Biochemist: The target is the catalytic domain of a dual specificity phosphatase from Planctomycetaceae.

Target sequence: MRPIIEGLVWVGNARDARSLPQLHHAGIRVVVDLAIDEPAAQLSRDLAYCRFPLMDGAEQSDSMLFLAVATVQECLKGGVPTLVACSGGMSRSPAVVAVAIARWIRD

Starting minibinder: MSKFLELLIPFLTGELLEEMLKKKKGEHDKLLKIFANLAESFSEEEIKEMLKKFIDDEEEIEEIVKKFKSNTDKIKKKVKEIDN

Structure prediction before any mutation:
């Protein structure tokens, strides 16, 4: 997984979202899972798991997308270490993080 | 156009970074590293595919991609100077 803000925000894939030793070693407290085509991860009870299955294409409602963005924005504001994960092949995780940072800056 | 793109495009074009650098003068190095890490998490092809879903004008898409490439190169050079 790739750090975007050291100690605070990472982006990664579905494998990273399921890697409990890696999550705990990084101090991650929240996993935001954007993968619609992956089954839900099984995480330890001490992690917040927030799944927002984002569809590919124009039929994606803004509501689901902005719920994911708002969640990441609140983690940024609170200083809560967070992984934002999607399945491979699409750049949804970095896009959600970028928009969350934009909202955070302009807040 | 989607509200999502209204926020994503200023990141891609470098406008978001410029805005942040003006507001947070004492944090330039940290901001440059954050935006470098974000930029490295995108590919130009993936940006193009994402923009095609919402923008019909291929020239507008290519302009955004060109600005993203230029801005990414500038940020990476500045980050290298920090580490030296």
């Amino acid at each position: 997984m790739r750090p975007i803000i050291e100690g605070l925000v990472w982006v990664g894939n579905a494998r990273d979202a399921r890697s409990l030793p890696q999550l705990h070693h990084a101090g991650i407290r929240v996993v935001v899972d954007l993968a619609i085509d992956e089954p839900a991860a099984q995480l330890s009870r001490d992690l917040a798991y927030c799944r927002f299955p984002l569809m590919d294409g124009a039929e994606q409602s803004d509501s689901m997308l902005f719920l994911a963005v708002a969640t990441v924005q609140e983690c940024l504001k609170g200083g809560v270490p967070t992984l934002v994960a999607c399945s491979g092949g699409m750049s949804r995780s970095p896009a959600v993080v970028a928009v969350a940072i934009a909202r955070w800056i302009r807040d | 156009m989607s509200k999502f793109l209204e926020l994503l495009i200023p990141f891609l074009t470098g406008e978001l970074l410029e805005e942040m650098l003006k507001k947070k003068k004492g944090e330039h190095d940290k901001l440059l590293k954050i935006f470098a890490n974000l930029a490295e998490s995108f590919s130009e092809e993936e940006i193009k595919e994402m923009l095609k879903k919402f923008i019909d004008d291929e020239e507008e898409i290519e302009e955004i991609v060109k600005k993203f490439k230029s801005n990414t190169d500038k940020i990476k050079k500045k980050v290298k100077e920090i580490d030296n």

Structural biologist: Every structure here is predicted, and each verdict on binding is computed from the modelled interface rather than measured.

Biochemist: What does the binder swap D73→E do?

Structural biologist: It is predicted to be neutral. Position 73, in the binder's fifth helix, makes no steady contact with the target as either acid. The starting sequence remains the working design.

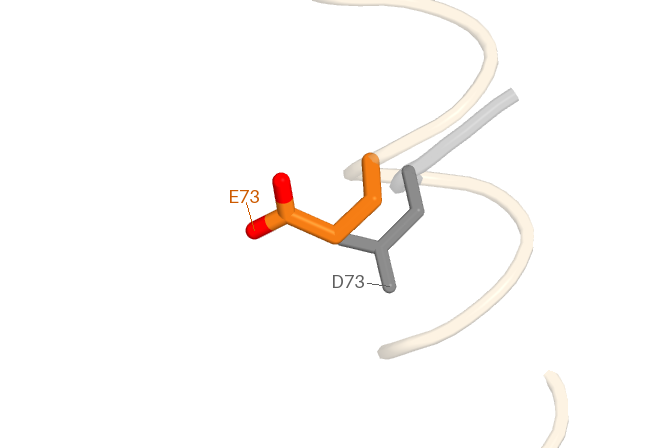
D73→E, with no target residue near enough to draw; close-ups show the old side chain in gray, the new in orange and target residues in blue. Each close-up shows one of several predicted models, with close polar atoms joined by dashes; the text follows the consensus of the predictions, so the two can differ.

Biochemist: And L16→M, in the second helix?

Structural biologist: The modelled interaction is about as strong as before. Leucine rests against the target's A102 and I105, while methionine lies on A102 and R106, and binder L7 also reaches R106. It looks like an even trade between hydrophobic side chains, and L16 stays.

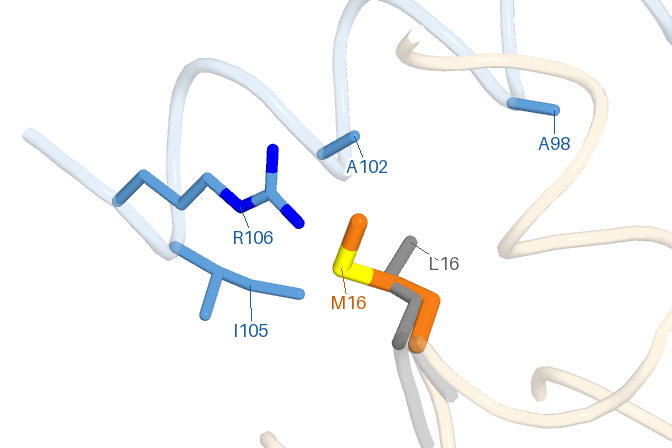
L16→M with target A98, A102, I105 and R106.

Biochemist: How about F4→D, K23→R, I34→L and F42→L together?

Structural biologist: That mutant is predicted to be strongly deleterious. Binder F4 nestles among target L65, F66, V69, A95, V96 and V99. Aspartate keeps only L65, though it forms a salt bridge with target R103. Binder R23 hydrogen-bonds to the target's I105 backbone, L34 still meets I5, and L42 retains only P94. The binder also shifts. Replacing a ring with a charge in a hydrophobic patch is a plausible cause, but the four swaps can't be separated.

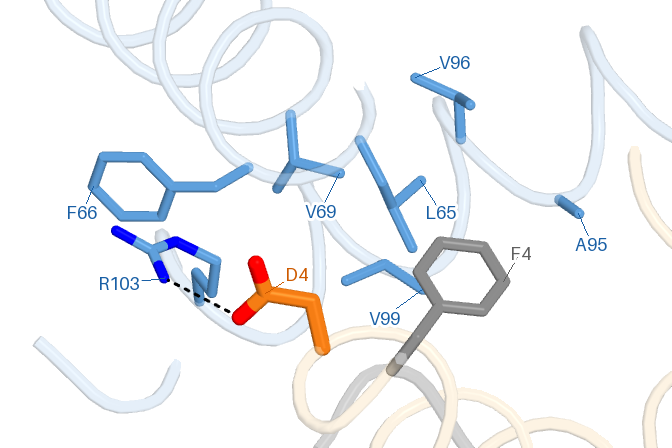
F4→D with target L65, F66, V69, A95, V96, V99 and R103.

Biochemist: What comes of L7→F, L8→M, E19→Q and I34→F?

Structural biologist: The modelled interaction gets much weaker. In the working design, L7 and L8 cover the target helix around V99, E19 pairs with target R106, and I34 touches target I5. The mutant has no reliable placement on the target, so its contacts can't explain the loss.

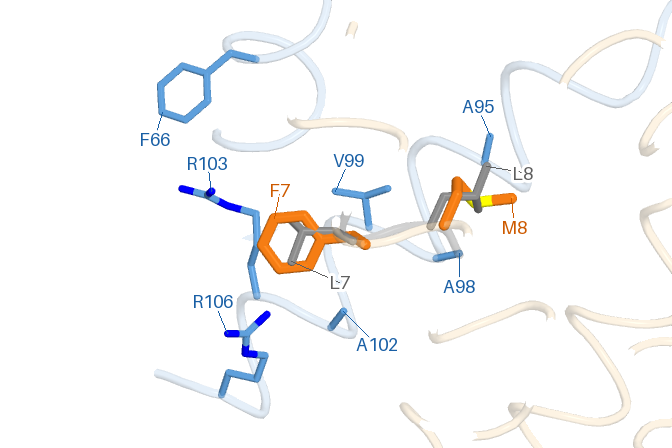
L7→F and L8→M with target residues including A95, V99, A102 and R103.

Biochemist: Suppose we take F4→Y, K23→Y, S41→L and E46→T.

Structural biologist: The prediction is strongly deleterious. Of the target's hydrophobic patch, binder Y4 holds only L65 and A95, perhaps because its hydroxyl suits that site poorly. T46 loses glutamate's hydrogen bond to target S91, and Y23 only grazes target I105. Binder L41 spreads from P94 onto the target's R2, I4 and V11, but that doesn't rescue the combination.

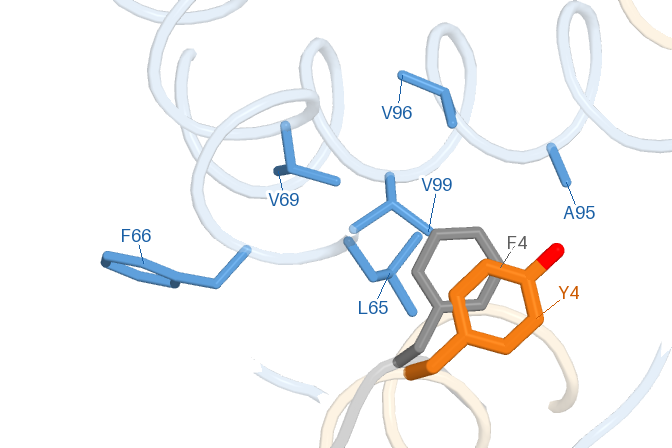
F4→Y with target L65, F66, V69, A95, V96 and V99.

Biochemist: What about F11→I with K24→Y?

Structural biologist: This pair is predicted to be beneficial. In the first helix, F11 touches only target A98, whereas isoleucine fits against A98, V99 and A102. In a binder loop, K24 has no lasting contact, but tyrosine leans on target I105. Both add nonpolar contact, so either could be responsible. This becomes the working design.

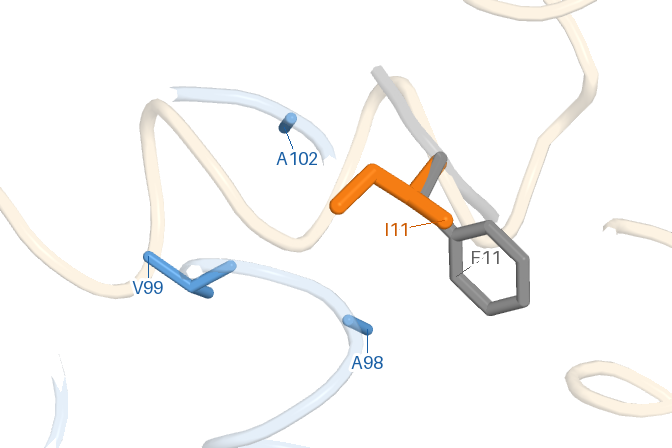
F11→I with target A98, V99 and A102.

Biochemist: Does it matter if that isoleucine becomes leucine, I11→L?

Structural biologist: Yes, the modelled interaction gets weaker. Like the original phenylalanine, leucine reaches only target A98, giving up V99 and A102. The two isomers are similarly hydrophobic, so shape probably decides: isoleucine's branch near the backbone seems to suit this stretch of helix. I11 stays.

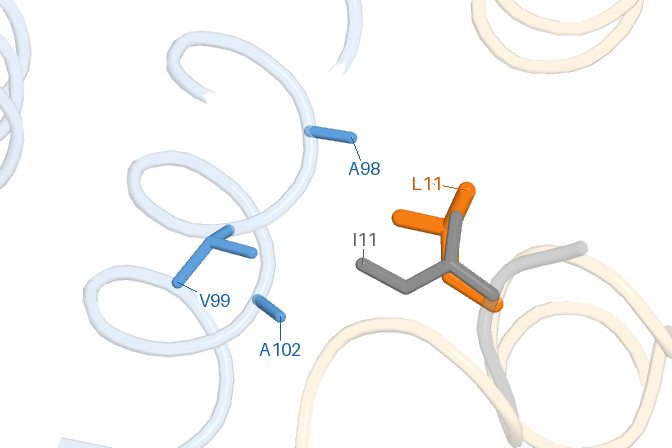
I11→L with target A98, V99 and A102.

Biochemist: And E46→D, in the fourth helix?

Structural biologist: That comes out neutral in the prediction. Here the glutamate lies against target M90, and the shorter aspartate touches neighbouring S91. Binder M1 also lets go of target D62 and L65, at no evident cost. Either acid seems acceptable beside this loop, and E46 is retained.

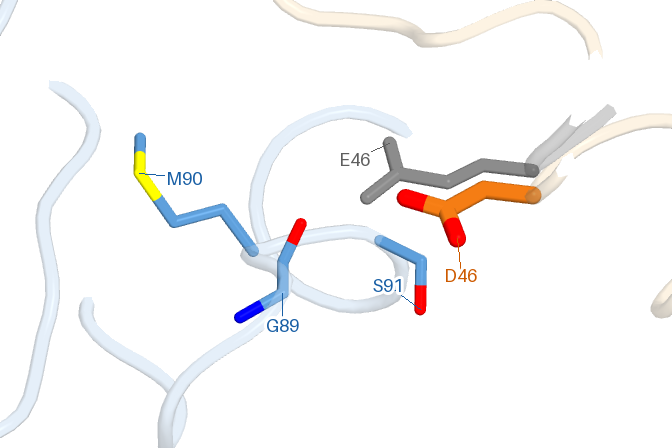
E46→D with target G89, M90 and S91.

Biochemist: What happens with L7→E?

Structural biologist: The modelled interaction gets stronger. Glutamate preserves leucine's contacts with target F66 and V99 and adds a salt bridge to R103. Its methylene groups can apparently cover the edge of the hydrophobic patch while its carboxylate reaches the arginine. E7 joins the working design.

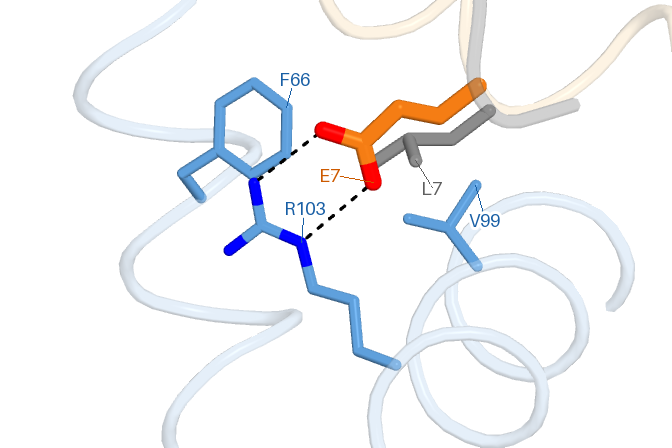
L7→E with target F66, V99 and R103.

Biochemist: How does the mutant with L5→M, E6→K, E19→I and M20→F fare?

Structural biologist: It is predicted to be beneficial. Binder positions 5 and 6 stay clear of the target before and after. I19 gives up the salt bridge to target R106, but binder E7 now pairs with that arginine. Where M20 touches only target I105, the broader F20 spans A102, I105 and R106. The ring is a likely contributor, though it isn't isolated here. All four swaps are carried forward.

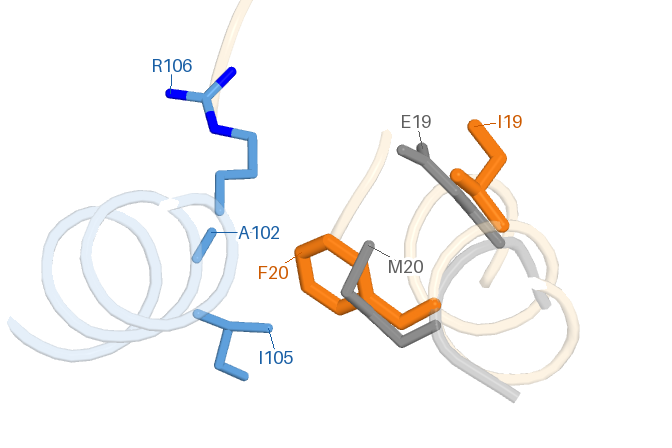
M20→F and E19→I with target A102, I105 and R106.

Biochemist: What does F42→L do by itself?

Structural biologist: The predicted effect is neutral. This binder loop residue goes from covering target S91, P94 and A95 to touching P94 alone, so the ring's extra reach seems dispensable. That suggests this swap wasn't the main problem in the earlier mutant containing it. The working design keeps F42.

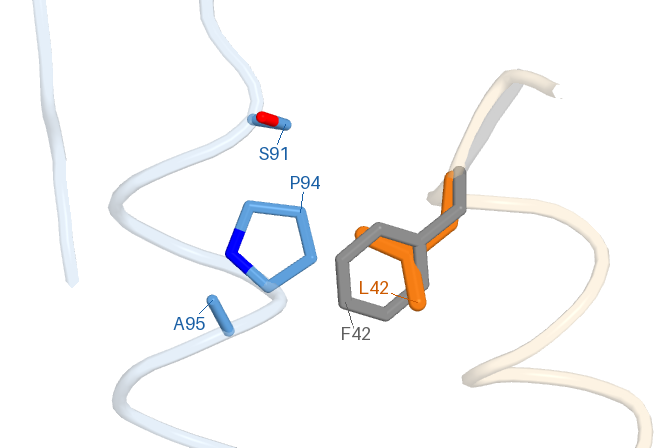
F42→L with target S91, P94 and A95.

Biochemist: Now take I34→W, F42→Y, E46→S and M50→D.

Structural biologist: The modelled interaction becomes far weaker. Binder I34, in the third helix, sits against target I5 and I101, and the bulky tryptophan leaves both for I4. Binder Y42 merely brushes A95, S46 loses the hydrogen bond to S91, and D50 hardly reaches target R92, where methionine has no steady contact. With several contacts eroding at once, no single swap can be blamed.

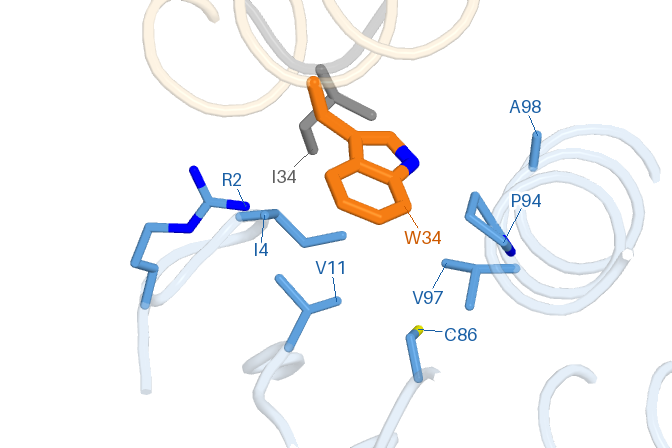
I34→W, with the old binder overlaid on the new pose, beside target residues including I4, V11, P94 and V97.

Biochemist: And L8→F, F20→M, L38→F and E40→Q?

Structural biologist: Together they are predicted to be highly deleterious. Binder M20 keeps target I105 but loses A102 and R106. Binder F8 adds A98 to leucine's A95 and V99, F38 meets the same I4, V97, A98 and I101 as leucine, and position 40 skims target R2 either way. The new rings may crowd snug sites, but the contacts alone don't account for so large a drop.

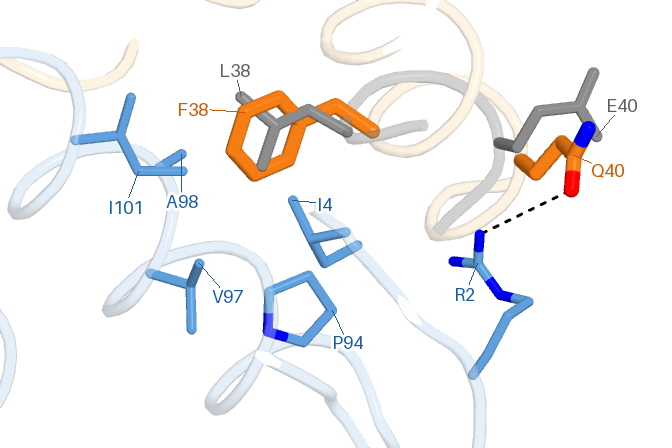
L38→F and E40→Q with target R2, I4, P94, V97, A98 and I101.

Biochemist: What is the outcome for E7→R, I11→Y, F35→M and K53→H?

Structural biologist: A much weaker modelled interaction, with no trustworthy pose to inspect. Arginine would put a positive charge where binder E7 pairs with target R103 and R106. Tyrosine may fit I11's site poorly, and histidine might not sustain K53's salt bridge to target D56. Binder F35 has only a glancing contact with I105 to lose. These explanations remain inferences from the working design.

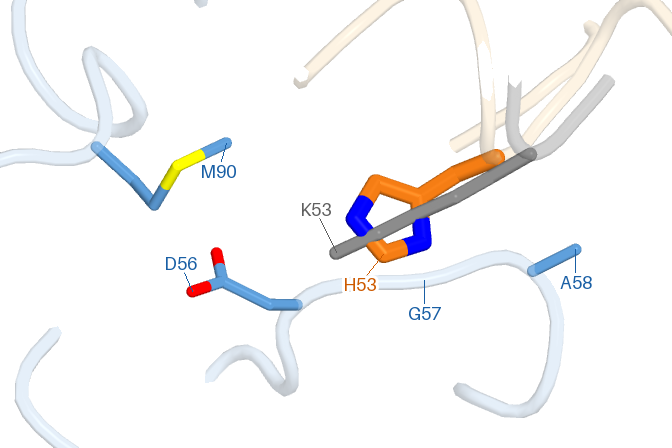
K53→H with target D56, G57, A58 and M90.

Biochemist: What about two tryptophans, L8→W and Y24→W?

Structural biologist: The prediction is deleterious. Binder W8 touches the same target A95 and V99 as leucine, gaining no partner for its bulk. W24 still lies on target I105 but lacks tyrosine's hydrogen bond to that residue's backbone, and binder L16 loses target A102. Either swap could be at fault, and neither is kept.

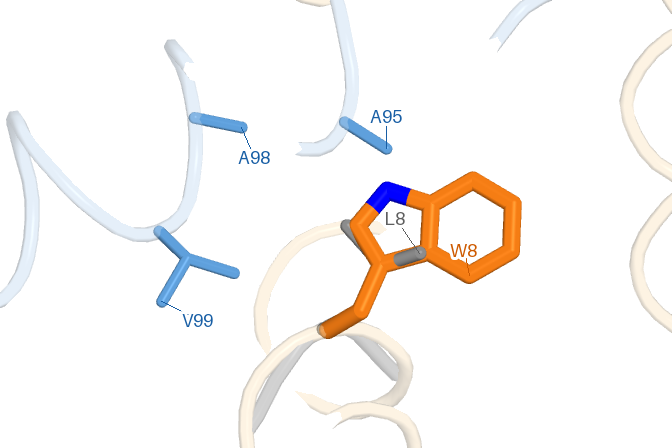
L8→W with target A95, A98 and V99.

Biochemist: And F20→K alone?

Structural biologist: The modelled interaction weakens. Lysine touches target I105 and hydrogen-bonds to its backbone, but abandons A102 and R106, while binder Y24 stops packing against I105. A polar bond apparently can't replace the ring's broad cover, and a positive charge near R106 may not help. F20 stays.

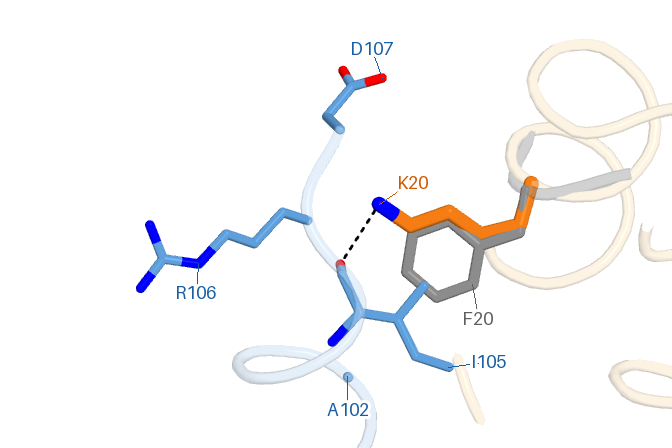
F20→K with target A102, I105, R106 and D107.

Biochemist: Which design is best overall?

Structural biologist: The one carrying L5→M, E6→K, L7→E, F11→I, E19→I, M20→F and K24→Y. Its modelled interaction is far stronger than the starting design's, and its interface is predicted with confidence.

Final sequence: MSKFMKELIPILTGELLEIFLKKYKGEHDKLLKIFANLAESFSEEEIKEMLKKFIDDEEEIEEIVKKFKSNTDKIKKKVKEIDN

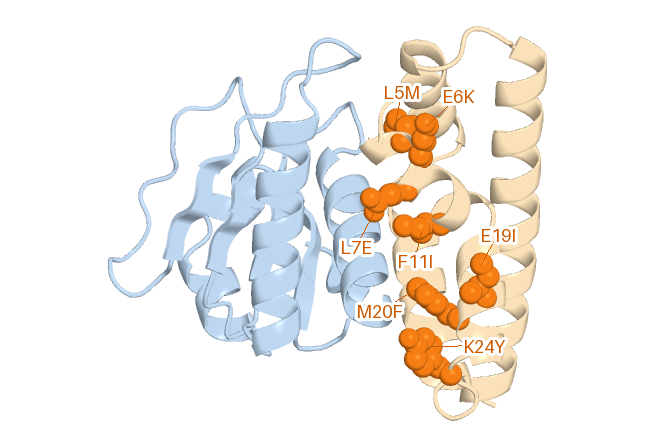
The whole final complex, with the target pale blue, the binder pale orange and side chains that differ from the start as orange spheres.

Biochemist: So what does this target want from a binder?

Structural biologist: The predictions favor closely fitted hydrophobic side chains along the target helix from P94 to R106. Binder F4 occupies the patch around L65, F66 and V99, with L8 alongside, I11 against A98, V99 and A102, and F20 across A102, I105 and R106. Binder I34 and L38 cover the side toward target I4, I5 and I101.

Around the edges, they favor glutamate at binder position 7, facing target R103 and R106. The best design also has Y24 bonding to the target's I105 backbone and K53 pairing with target D56. Binder position 16 tolerates leucine or methionine, 42 phenylalanine or leucine, and 46 either acid.

Single swaps argue against leucine at 11 and lysine at 20. More polar residues at 4, aromatic rings at 8, 34 or 38, and arginine at 7 also look best avoided, though that evidence comes only from mutants with several swaps.